The antibody Fv reviewed here covered a patch of β-strands, an adjoining loop and one face of a helix, a surface that mixed exposed hydrophobic side chains with acidic ones. The target was a PqqD family chaperone of lasso peptide biosynthesis from Chloroflexota, or possibly one domain of it.

Target sequence: MITLKSSVVYNSQHVVATEVDQDVVILNSQSGKYFGLDEVGARVWELVQTPQRVEDIVETIYNEYDVDKQQCQEDLTLLLEQLQESGLVQVL

Starting Fv: VH: EVQLVESGGGLVQPGGSLRLSCAASEFTISKHHMSWVRQAPGKGLEWVSVIHKNGLTLYADSVKGRFTISRDNSKNTLYLQMNSLRAEDTGVYYCARGKLTRIEYWGQGTLVTVSS VL: DIQMTQSPSSLSASVGDRVTITCQASQDIFKRVNWYQQKPGKAPKLLIFDASRLQTGVPSRFSASGSGTDFTFTISSLQPEDIATYYCHQGYTLKHTFGQGTRLEIK

In silico complex, binder last:
């Protein structure tokens, strides 16, 4: 379970990512599955290239996009759980 | 307005080949993710293939090895080369523009009939 | 591949009725579900993306919700122009899949 106090980073040993303008295509090399992240999700992917506390990711996205902060927290937590379940990020 | 116009459908025998075209207007095809989606008569939608902005392609297992998606950026046109056609390939083929996670714009479709 | 199963496969309802269509994914796909409308003889049209977000220009009588494996699509007050087949669609993986469709008729 990911909370605002969790720290996350991409799973460097099993992930290959290719940027496509403002989007990213990600291969999990263990599962052979491809995943896509558009615009905001691609920005989150950029942030998790180094270890990040979830609350810091939320603050960054909130400051960069015209979004409601509570909705941003909920959406980003769910996105990070998706990335973890897909094997693309890990909780530290 | 975004417009996508498919052409090249028709009647073809099993084992034959057909090339579909999709002319795009009001946007530059190479700056978007482009897909083909098909629909057998009276049936549901089936995703067929995508070519991403950077040229990376993916295919449904049912067509992999037989179909090739490509584009000609100078003509702003998307293609689907269909080889070794089977009866189950019969349907309307839609050209589509979208995001990595969804399809946002669809053409009107072109009918492909594979029959003896 | 991820399978998307819709219920019901067809339904009839009267103008003004509340209509609900469900979609079940064969695995957890979080909120990576989209809903499309296909009117007879026409191409599909995107109505809702990421489980609940309304596409620009889509009337507010359309809504959807869900997360995980179970998703719903609702028309709050059915209109005559809503005669169509409705499809759910997963965008969790890049090999997209659609539900089999729900054909909606008006009594």
């Amino acid at each position: 379970m990911i909370t605002l106090k969790s720290s996350v980073v991409y799973n460097s040993q099993h992930v290959v990512a290719t940027e496509v303008d403002q989007d990213v295509v990600i291969l999990n090399s263990q599962s052979g599955k491809y995943f896509g992240l558009d615009e905001v999700g691609a920005r989150v992917w950029e942030l998790v290239q180094t270890p990040q506390r979830v609350e810091d990711i939320v603050e960054t996205i909130y400051n960069e996009y015209d979004v409601d902060k509570q909705q941003c927290q909920e959406d980003l937590t769910l996105l990070l759980e998706q990335l973890q379940e897909s094997g693309l990020v890990q909780v530290l | 307005e975004v417009q996508l116009v498919e052409s090249g459908g028709g009647l073809v025998q099993p084992g034959g080949s057909l090339r579909l075209s999709c002319a795009a207007s009001e946007f530059t095809i190479s700056k978007h993710h482009m897909s083909w989606v098909r629909q057998a008569p009276g049936k549901g939608l089936e995703w067929v293939s995508v070519i991403h902005k950077n040229g990376l392609t993916l295919y449904a297992d049912s067509v992999k090895g037989r179909f090739t998606i490509s584009r000609d950026n100078s003509k702003n046109t998307l293609y689907l080369q269909m080889n070794s056609l089977r009866a189950e390939d019969t349907g309307v083929y839609y050209c589509a523009r979208g995001k990595l996670t969804r399809i946002e714009y669809w053409g009107q479709g072109t009918l492909v009939t594979v029959s003896s | 591949d991820i399978q998307m199963t819709q219920s019901p496969s067809s339904l009839s309802a009267s103008v003004g009725d509340r209509v609900t269509i469900t979609c079940q994914a064969s695995q957890d796909i979080f909120k990576r579900v989209n809903w499309y409308q296909q009117k007879p003889g026409k191409a599909p049209k995107l109505l809702i993306f990421d489980a609940s977000r309304l596409q620009t220009g889509v009337p507010s009588r359309f809504s959807a919700s869900g997360s995980g494996t179970d998703f719903t699509f609702t028309i709050s007050s059915l209109q005559p122009e809503d005669i169509a087949t409705y499809y759910c669609h997963q965008g969790y993986t890049l090999k997209h899949t659609f539900g089999q469709g729900t054909r909606l008729e008006i009594k």

All structures and outcomes below were computed, and none has experimental support. Binder residues are marked HC (heavy chain) or LC (light chain) and numbered sequentially along each chain; unmarked residues are the target's. Each mutant was built on, and compared with, the best design so far, called the parent.

The first mutant was LC Arg32Tyr/Tyr92Asn. LC Arg32 had hydrogen-bonded to Gln82, while LC Tyr92 lay against Phe35 and Gln82 and hydrogen-bonded to Ser86. Benchmarked against the parent, the mutant ranked lower for predicted binding. It could not be placed reliably on the target. Disturbing both contacts with Gln82 at once may have loosened the grip on the helix.

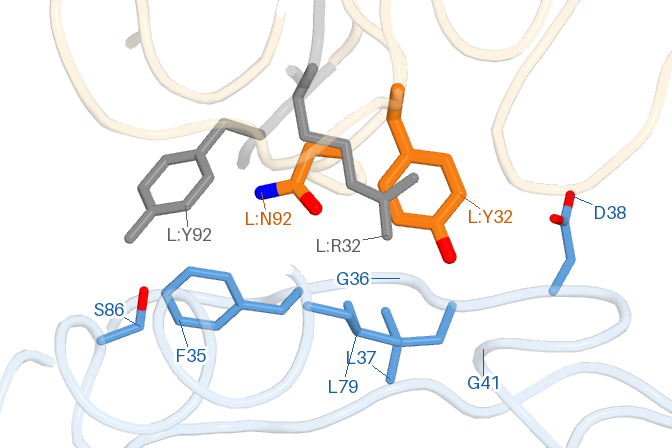
LC Arg32Tyr/Tyr92Asn near Phe35, Leu37, Asp38 and Ser86, with old side chains in gray, new ones in orange and target residues in blue. Throughout, dashed lines are the polar contacts of just the one model drawn; the discussion ignores those that don't recur across predictions.

LC Phe30Tyr added a hydroxyl to a CDR-L1 ring that rested on Leu78, Glu81, Gln82 and Glu85 of the helix. Under this substitution, interaction with the target was predicted to be disfavoured. No dependable pose emerged; perhaps the hydroxyl fitted poorly where the ring then sat.

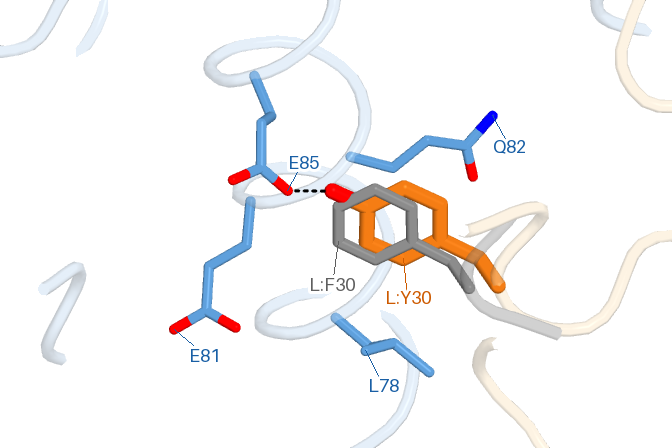
LC Phe30Tyr beside Leu78, Glu81, Gln82 and Glu85.

In HC Lys53Tyr/Lys99Arg, the first lysine had touched Val20 and formed a salt bridge with Asp23, and the second had lain against Asp38. The modelled hold on the target became much looser, and the placement was uncertain. Tyrosine cannot form a salt bridge, a plausible cost, although the arginine may have contributed.

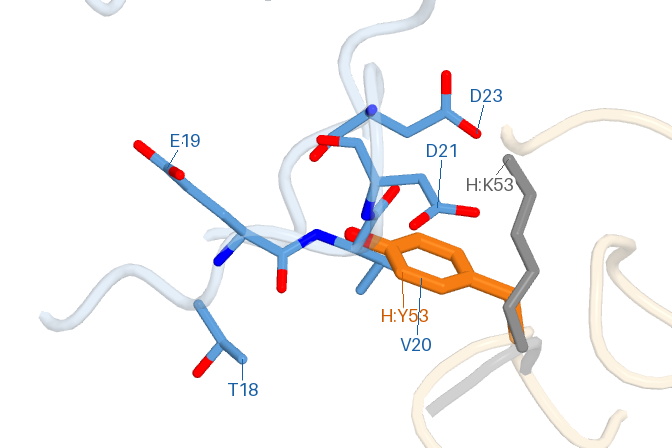
HC Lys53Tyr near Val20, Asp21 and Asp23, with the mutant laid onto the parent's pose.

LC Phe30Arg/Leu94Tyr replaced the ring on the helix and a CDR-L3 leucine that nestled against Val25, Tyr34 and Phe35, its backbone hydrogen-bonded to that of Tyr34. The pair greatly weakened the predicted interaction. The model settled on no clear arrangement. Arginine may have covered Leu78 poorly, or tyrosine may have crowded the backbone pairing.

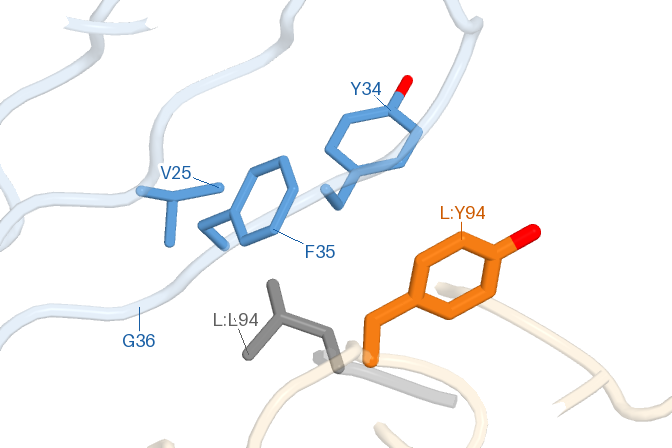
LC Leu94Tyr against Val25, Tyr34, Phe35 and Gly36, overlaid on the parent's pose.

LC Lys31Gly/Tyr92Arg removed a side chain that touched Leu78 and exchanged the tyrosine spanning Phe35, Gln82 and Ser86. Set against the parent, it ranked far lower for predicted binding, with no trustworthy pose. Glycine could have made CDR-L1 more flexible, and a long cation may have been ill suited to the uncharged site beside Phe35.

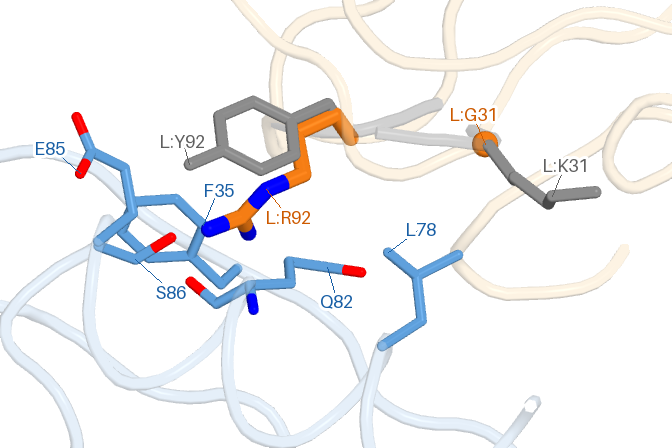
LC Lys31Gly/Tyr92Arg near Phe35, Leu78, Gln82 and Ser86, superposed on the parent's pose.

LC Thr93Val swapped a hydroxyl for a methyl group on a residue lying against Phe35. Interaction with the target was predicted to be favoured, and this mutant became the parent. The valine kept the Phe35 contact, while HC Thr101 lost a hydrogen bond to Asp38. Valine has nearly the shape of threonine, so the gain probably came from offering the aromatic ring a wholly nonpolar neighbour.

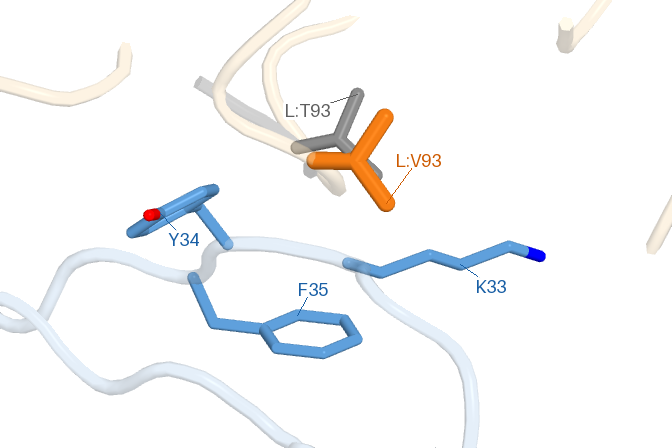
LC Thr93Val beside Lys33, Tyr34 and Phe35.

Next came HC Leu58Met/Leu100Ala with LC Tyr92Val. HC Leu58 had touched Tyr34, HC Leu100 had covered Asp23, Val25, Gly36 and Leu37, and LC Tyr92 still reached Phe35, Gln82 and Ser86. The computed hold was much looser, and the binding mode was unresolved. Shrinking two central side chains probably left gaps, though no single substitution could be blamed.

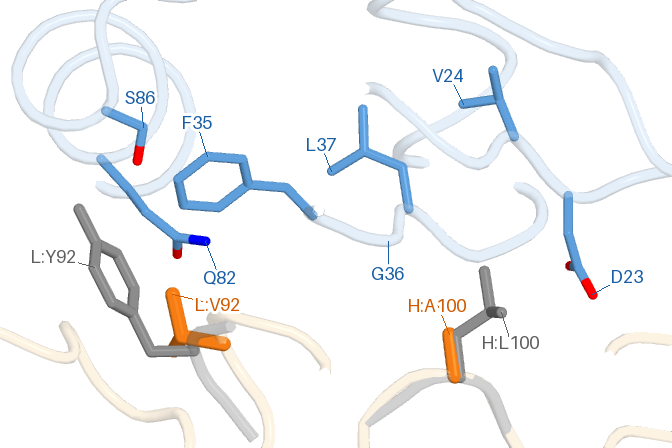
HC Leu100Ala and LC Tyr92Val near Asp23, Phe35, Gly36, Leu37 and Gln82, set onto the parent's pose.

LC Phe30Tyr was then made on the parent carrying LC Val93, where the phenylalanine still lay on Leu78, Glu81, Gln82 and Glu85. It sharply weakened the predicted interaction. Again no reliable pose was found, suggesting that the change in CDR-L3 had done nothing to accommodate the hydroxyl.

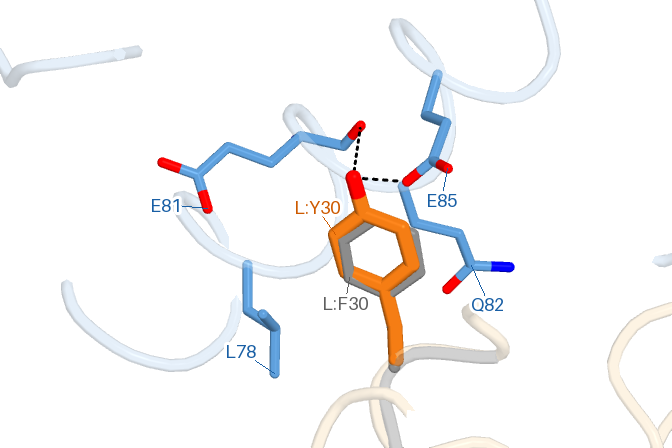
LC Phe30Tyr with Leu78, Glu81, Gln82 and Glu85 of the helix.

LC Phe30Tyr/Lys31Arg/Arg32Tyr rewrote three consecutive CDR-L1 residues, which had respectively lain along the helix, touched Leu78 and hydrogen-bonded to Gln82. Compared with the parent, it ranked far higher for predicted binding and was carried forward. LC Tyr30 now rested on Asp75 and Leu79, with a backbone hydrogen bond to Gln82. LC Tyr32 lay against Leu37 and hydrogen-bonded to the Asp38 backbone, while LC Arg31 had no lasting contact.

Elsewhere, the HC Lys53 salt bridge moved from Asp23 to Asp21, HC His33 lost its hydrogen bond to Asp23, HC Leu100 left Leu37 and HC Thr101 met Gly36. The binder appeared to have reseated, giving both new rings hydrophobic partners. That could explain why LC Tyr30 was accepted here after losing alone, but the credit belonged to the combination.

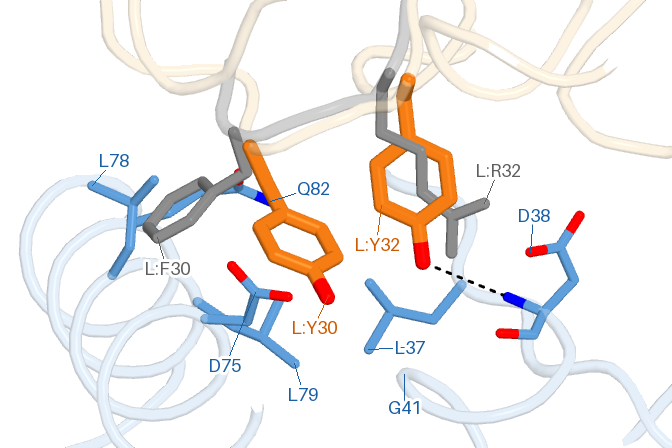
LC Phe30Tyr/Arg32Tyr near Leu37, Asp38, Asp75, Leu79 and Gln82, with the old binder laid onto the new pose.

HC Leu58Phe/Arg102Lys altered the leucine on Tyr34 and an arginine that only grazed Asp38. Interaction was predicted to be strongly disfavoured, and the docking was ambiguous. Since lysine preserved the charge at a marginal contact, a poor fit of the larger ring against Tyr34 seemed the likelier cause.

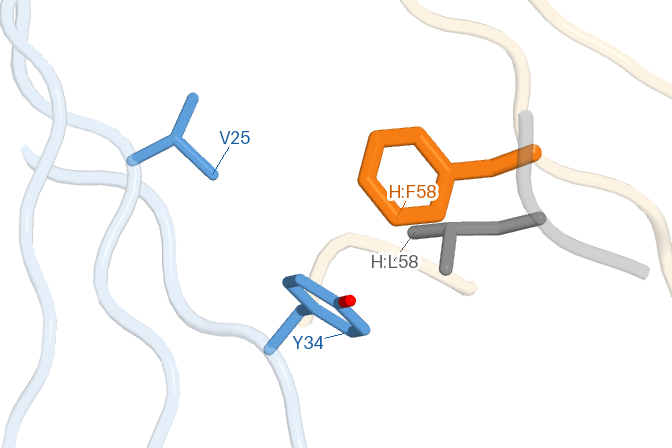
HC Leu58Phe beside Val25 and Tyr34.

HC Leu56Arg/Leu58Val with LC Tyr30Arg replaced both CDR-H2 leucines, which now shared Tyr34, and the tyrosine contacting Asp75, Leu79 and Gln82. The predicted hold on the target was far looser, with no well-defined pose. Although the target was acidic, added positive charge apparently could not make up for lost hydrophobic packing.

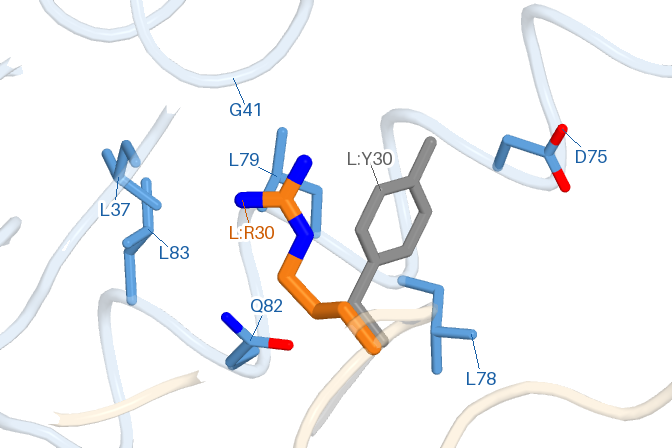
LC Tyr30Arg near Asp75, Leu78, Leu79 and Gln82, shown on the parent's pose.

HC Leu58Asn with LC Tyr92Leu changed the same leucine on Tyr34 and a tyrosine that by now touched Phe35, Leu37, Gln82 and Leu83. That tyrosine also hydrogen-bonded to Ser86 and, backbone to backbone, to Gly36. The substitutions greatly weakened the modelled interaction, leaving the pose in doubt. Asparagine would be a poor nonpolar cover for Tyr34, and leucine has no polar group to offer the helix.

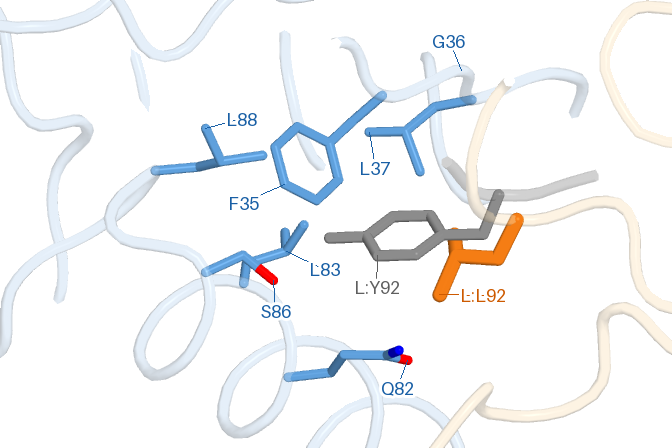
LC Tyr92Leu among Phe35, Leu37, Gln82, Leu83 and Ser86.

HC Leu58Thr changed only the leucine packed against Tyr34. Benchmarked against the parent, it ranked far lower for predicted binding and could not be positioned with any certainty. This isolated the importance of the site. Methionine, phenylalanine, valine and asparagine had also appeared there in losing mutants, so leucine's particular shape probably mattered as well as its hydrophobicity.

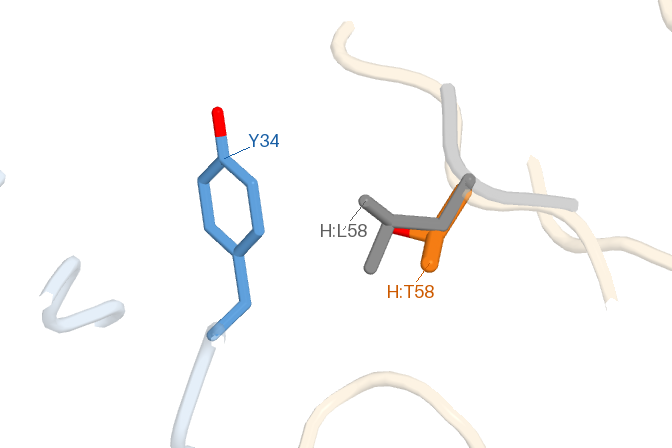
HC Leu58Thr beside Tyr34, with the mutant placed on the parent's pose.

In LC Ile29Val/Tyr32Trp/Tyr92Lys, LC Ile29 had just brushed Gln82, LC Tyr32 had engaged Leu37 and the Asp38 backbone, and LC Tyr92 had bridged strand and helix. Interaction was computed to be heavily disfavoured. The valine still brushed Gln82, and the tryptophan reached Leu37 and Leu79 but made no bond to Asp38. The lysine touched and hydrogen-bonded to Gln82 alone, without the backbone link to Gly36.

LC Tyr30 also lost its backbone bond to Gln82, while HC His33 and HC Lys53 regained their bonds to Asp23. The seating seemed to have partly reverted, and the lost light-chain hydrogen bonds may have outweighed the gains.

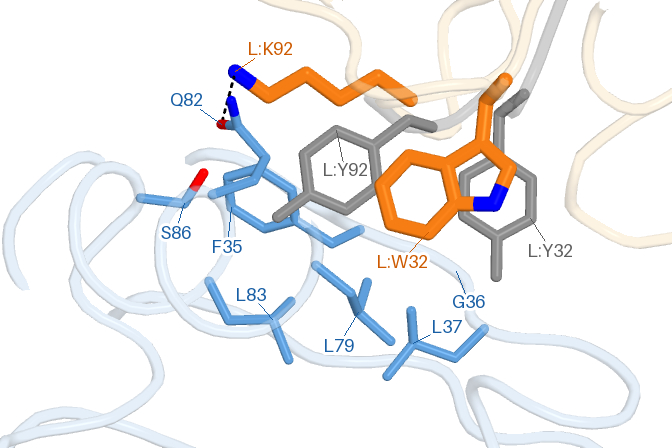
LC Tyr32Trp/Tyr92Lys near Gly36, Leu37, Leu79 and Gln82.

LC Ile29Leu/Tyr30Met/Leu94Asp changed the isoleucine at the edge of Gln82, the tyrosine on Asp75 and Leu79, and the leucine that covered Val25, Tyr34, Phe35 and Gly36. The modelled hold became much looser, and no convincing pose remained. Burying a carboxylate on that nonpolar patch was probably costly, as may have been the loss of the ring.

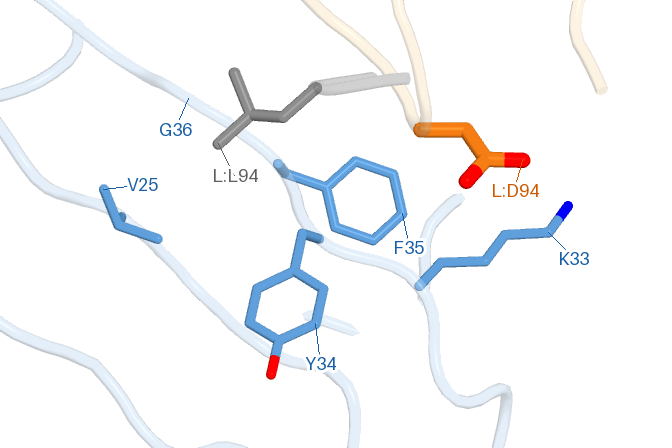
LC Leu94Asp against Val25, Tyr34, Phe35 and Gly36, overlaid on the parent's pose.

HC Asn54Asp with LC Tyr92Asn replaced an asparagine touching Val20 and the tyrosine that contacted Phe35, Gly36, Leu37, Gln82, Leu83 and Ser86. The pair strengthened the predicted interaction and was kept. HC Asp54 only skimmed Thr18 and Val20. LC Asn92 gave up the ring's packing and the Ser86 bond, but retained the backbone bond to Gly36 and hydrogen-bonded to Gln82.

LC Gln27 gained a hydrogen bond to Lys33, and LC Tyr32 gained one to Asp38. LC Tyr30 left Asp75 and traded its backbone bond to Gln82 for packing. The small amide may have let the reworked CDR-L1 settle, an arrangement perhaps unavailable in the first mutant, though the two substitutions were not separated.

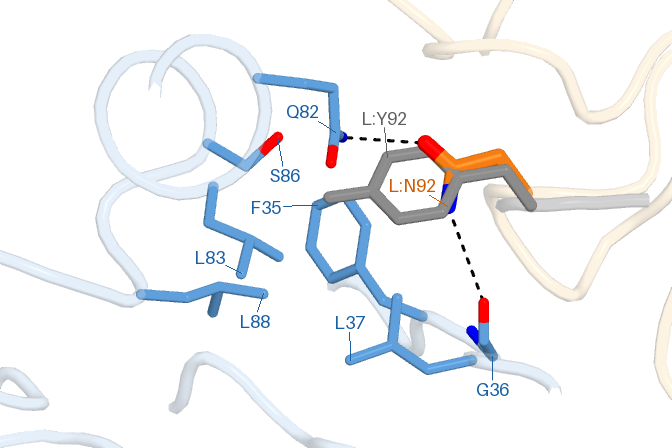
LC Tyr92Asn near Phe35, Gly36, Gln82 and Ser86.

That mutant was the best design overall, carrying HC Asn54Asp and LC Phe30Tyr/Lys31Arg/Arg32Tyr/Tyr92Asn/Thr93Val. Its predicted binding ranked far above that of the starting Fv, and its interface was modelled with confidence.

Final Fv: VH: EVQLVESGGGLVQPGGSLRLSCAASEFTISKHHMSWVRQAPGKGLEWVSVIHKDGLTLYADSVKGRFTISRDNSKNTLYLQMNSLRAEDTGVYYCARGKLTRIEYWGQGTLVTVSS VL: DIQMTQSPSSLSASVGDRVTITCQASQDIYRYVNWYQQKPGKAPKLLIFDASRLQTGVPSRFSASGSGTDFTFTISSLQPEDIATYYCHQGNVLKHTFGQGTRLEIK

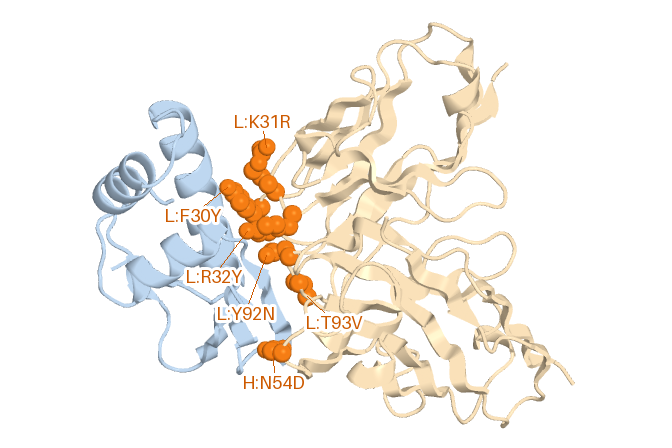
The final complex, with the target in pale blue, the binder in pale orange and side chains that differ from the start as orange spheres.

On this target, the predictions favoured aliphatic cover for the strands: HC Leu56 and HC Leu58 on Tyr34, HC Leu100 and LC Leu94 on Val25 and Gly36, and LC Val93 on Phe35. Backbone hydrogen bonds from LC positions 92 and 94 to Gly36 and Tyr34 secured that region. The helix and loop suited a pair of tyrosines, LC Tyr30 on Leu78, Leu79 and Gln82 and LC Tyr32 on Leu37 and Asp38, introduced together with LC Arg31. With those in place, LC position 92 accepted a small neutral amide facing Gln82, while HC Lys53 supplied a salt bridge to Asp21 at the rim.

The predictions argued against replacing HC Leu58 or making LC Phe30Tyr alone. Less directly, since other substitutions came with them, they also argued against shrinking HC Leu100, removing HC Lys53, enlarging or charging LC Leu94, and putting cations at LC positions 30 or 92. Two like-charge pairings remained untested as possible liabilities: LC Asp28 near Glu85 and LC Asp50 near Asp38.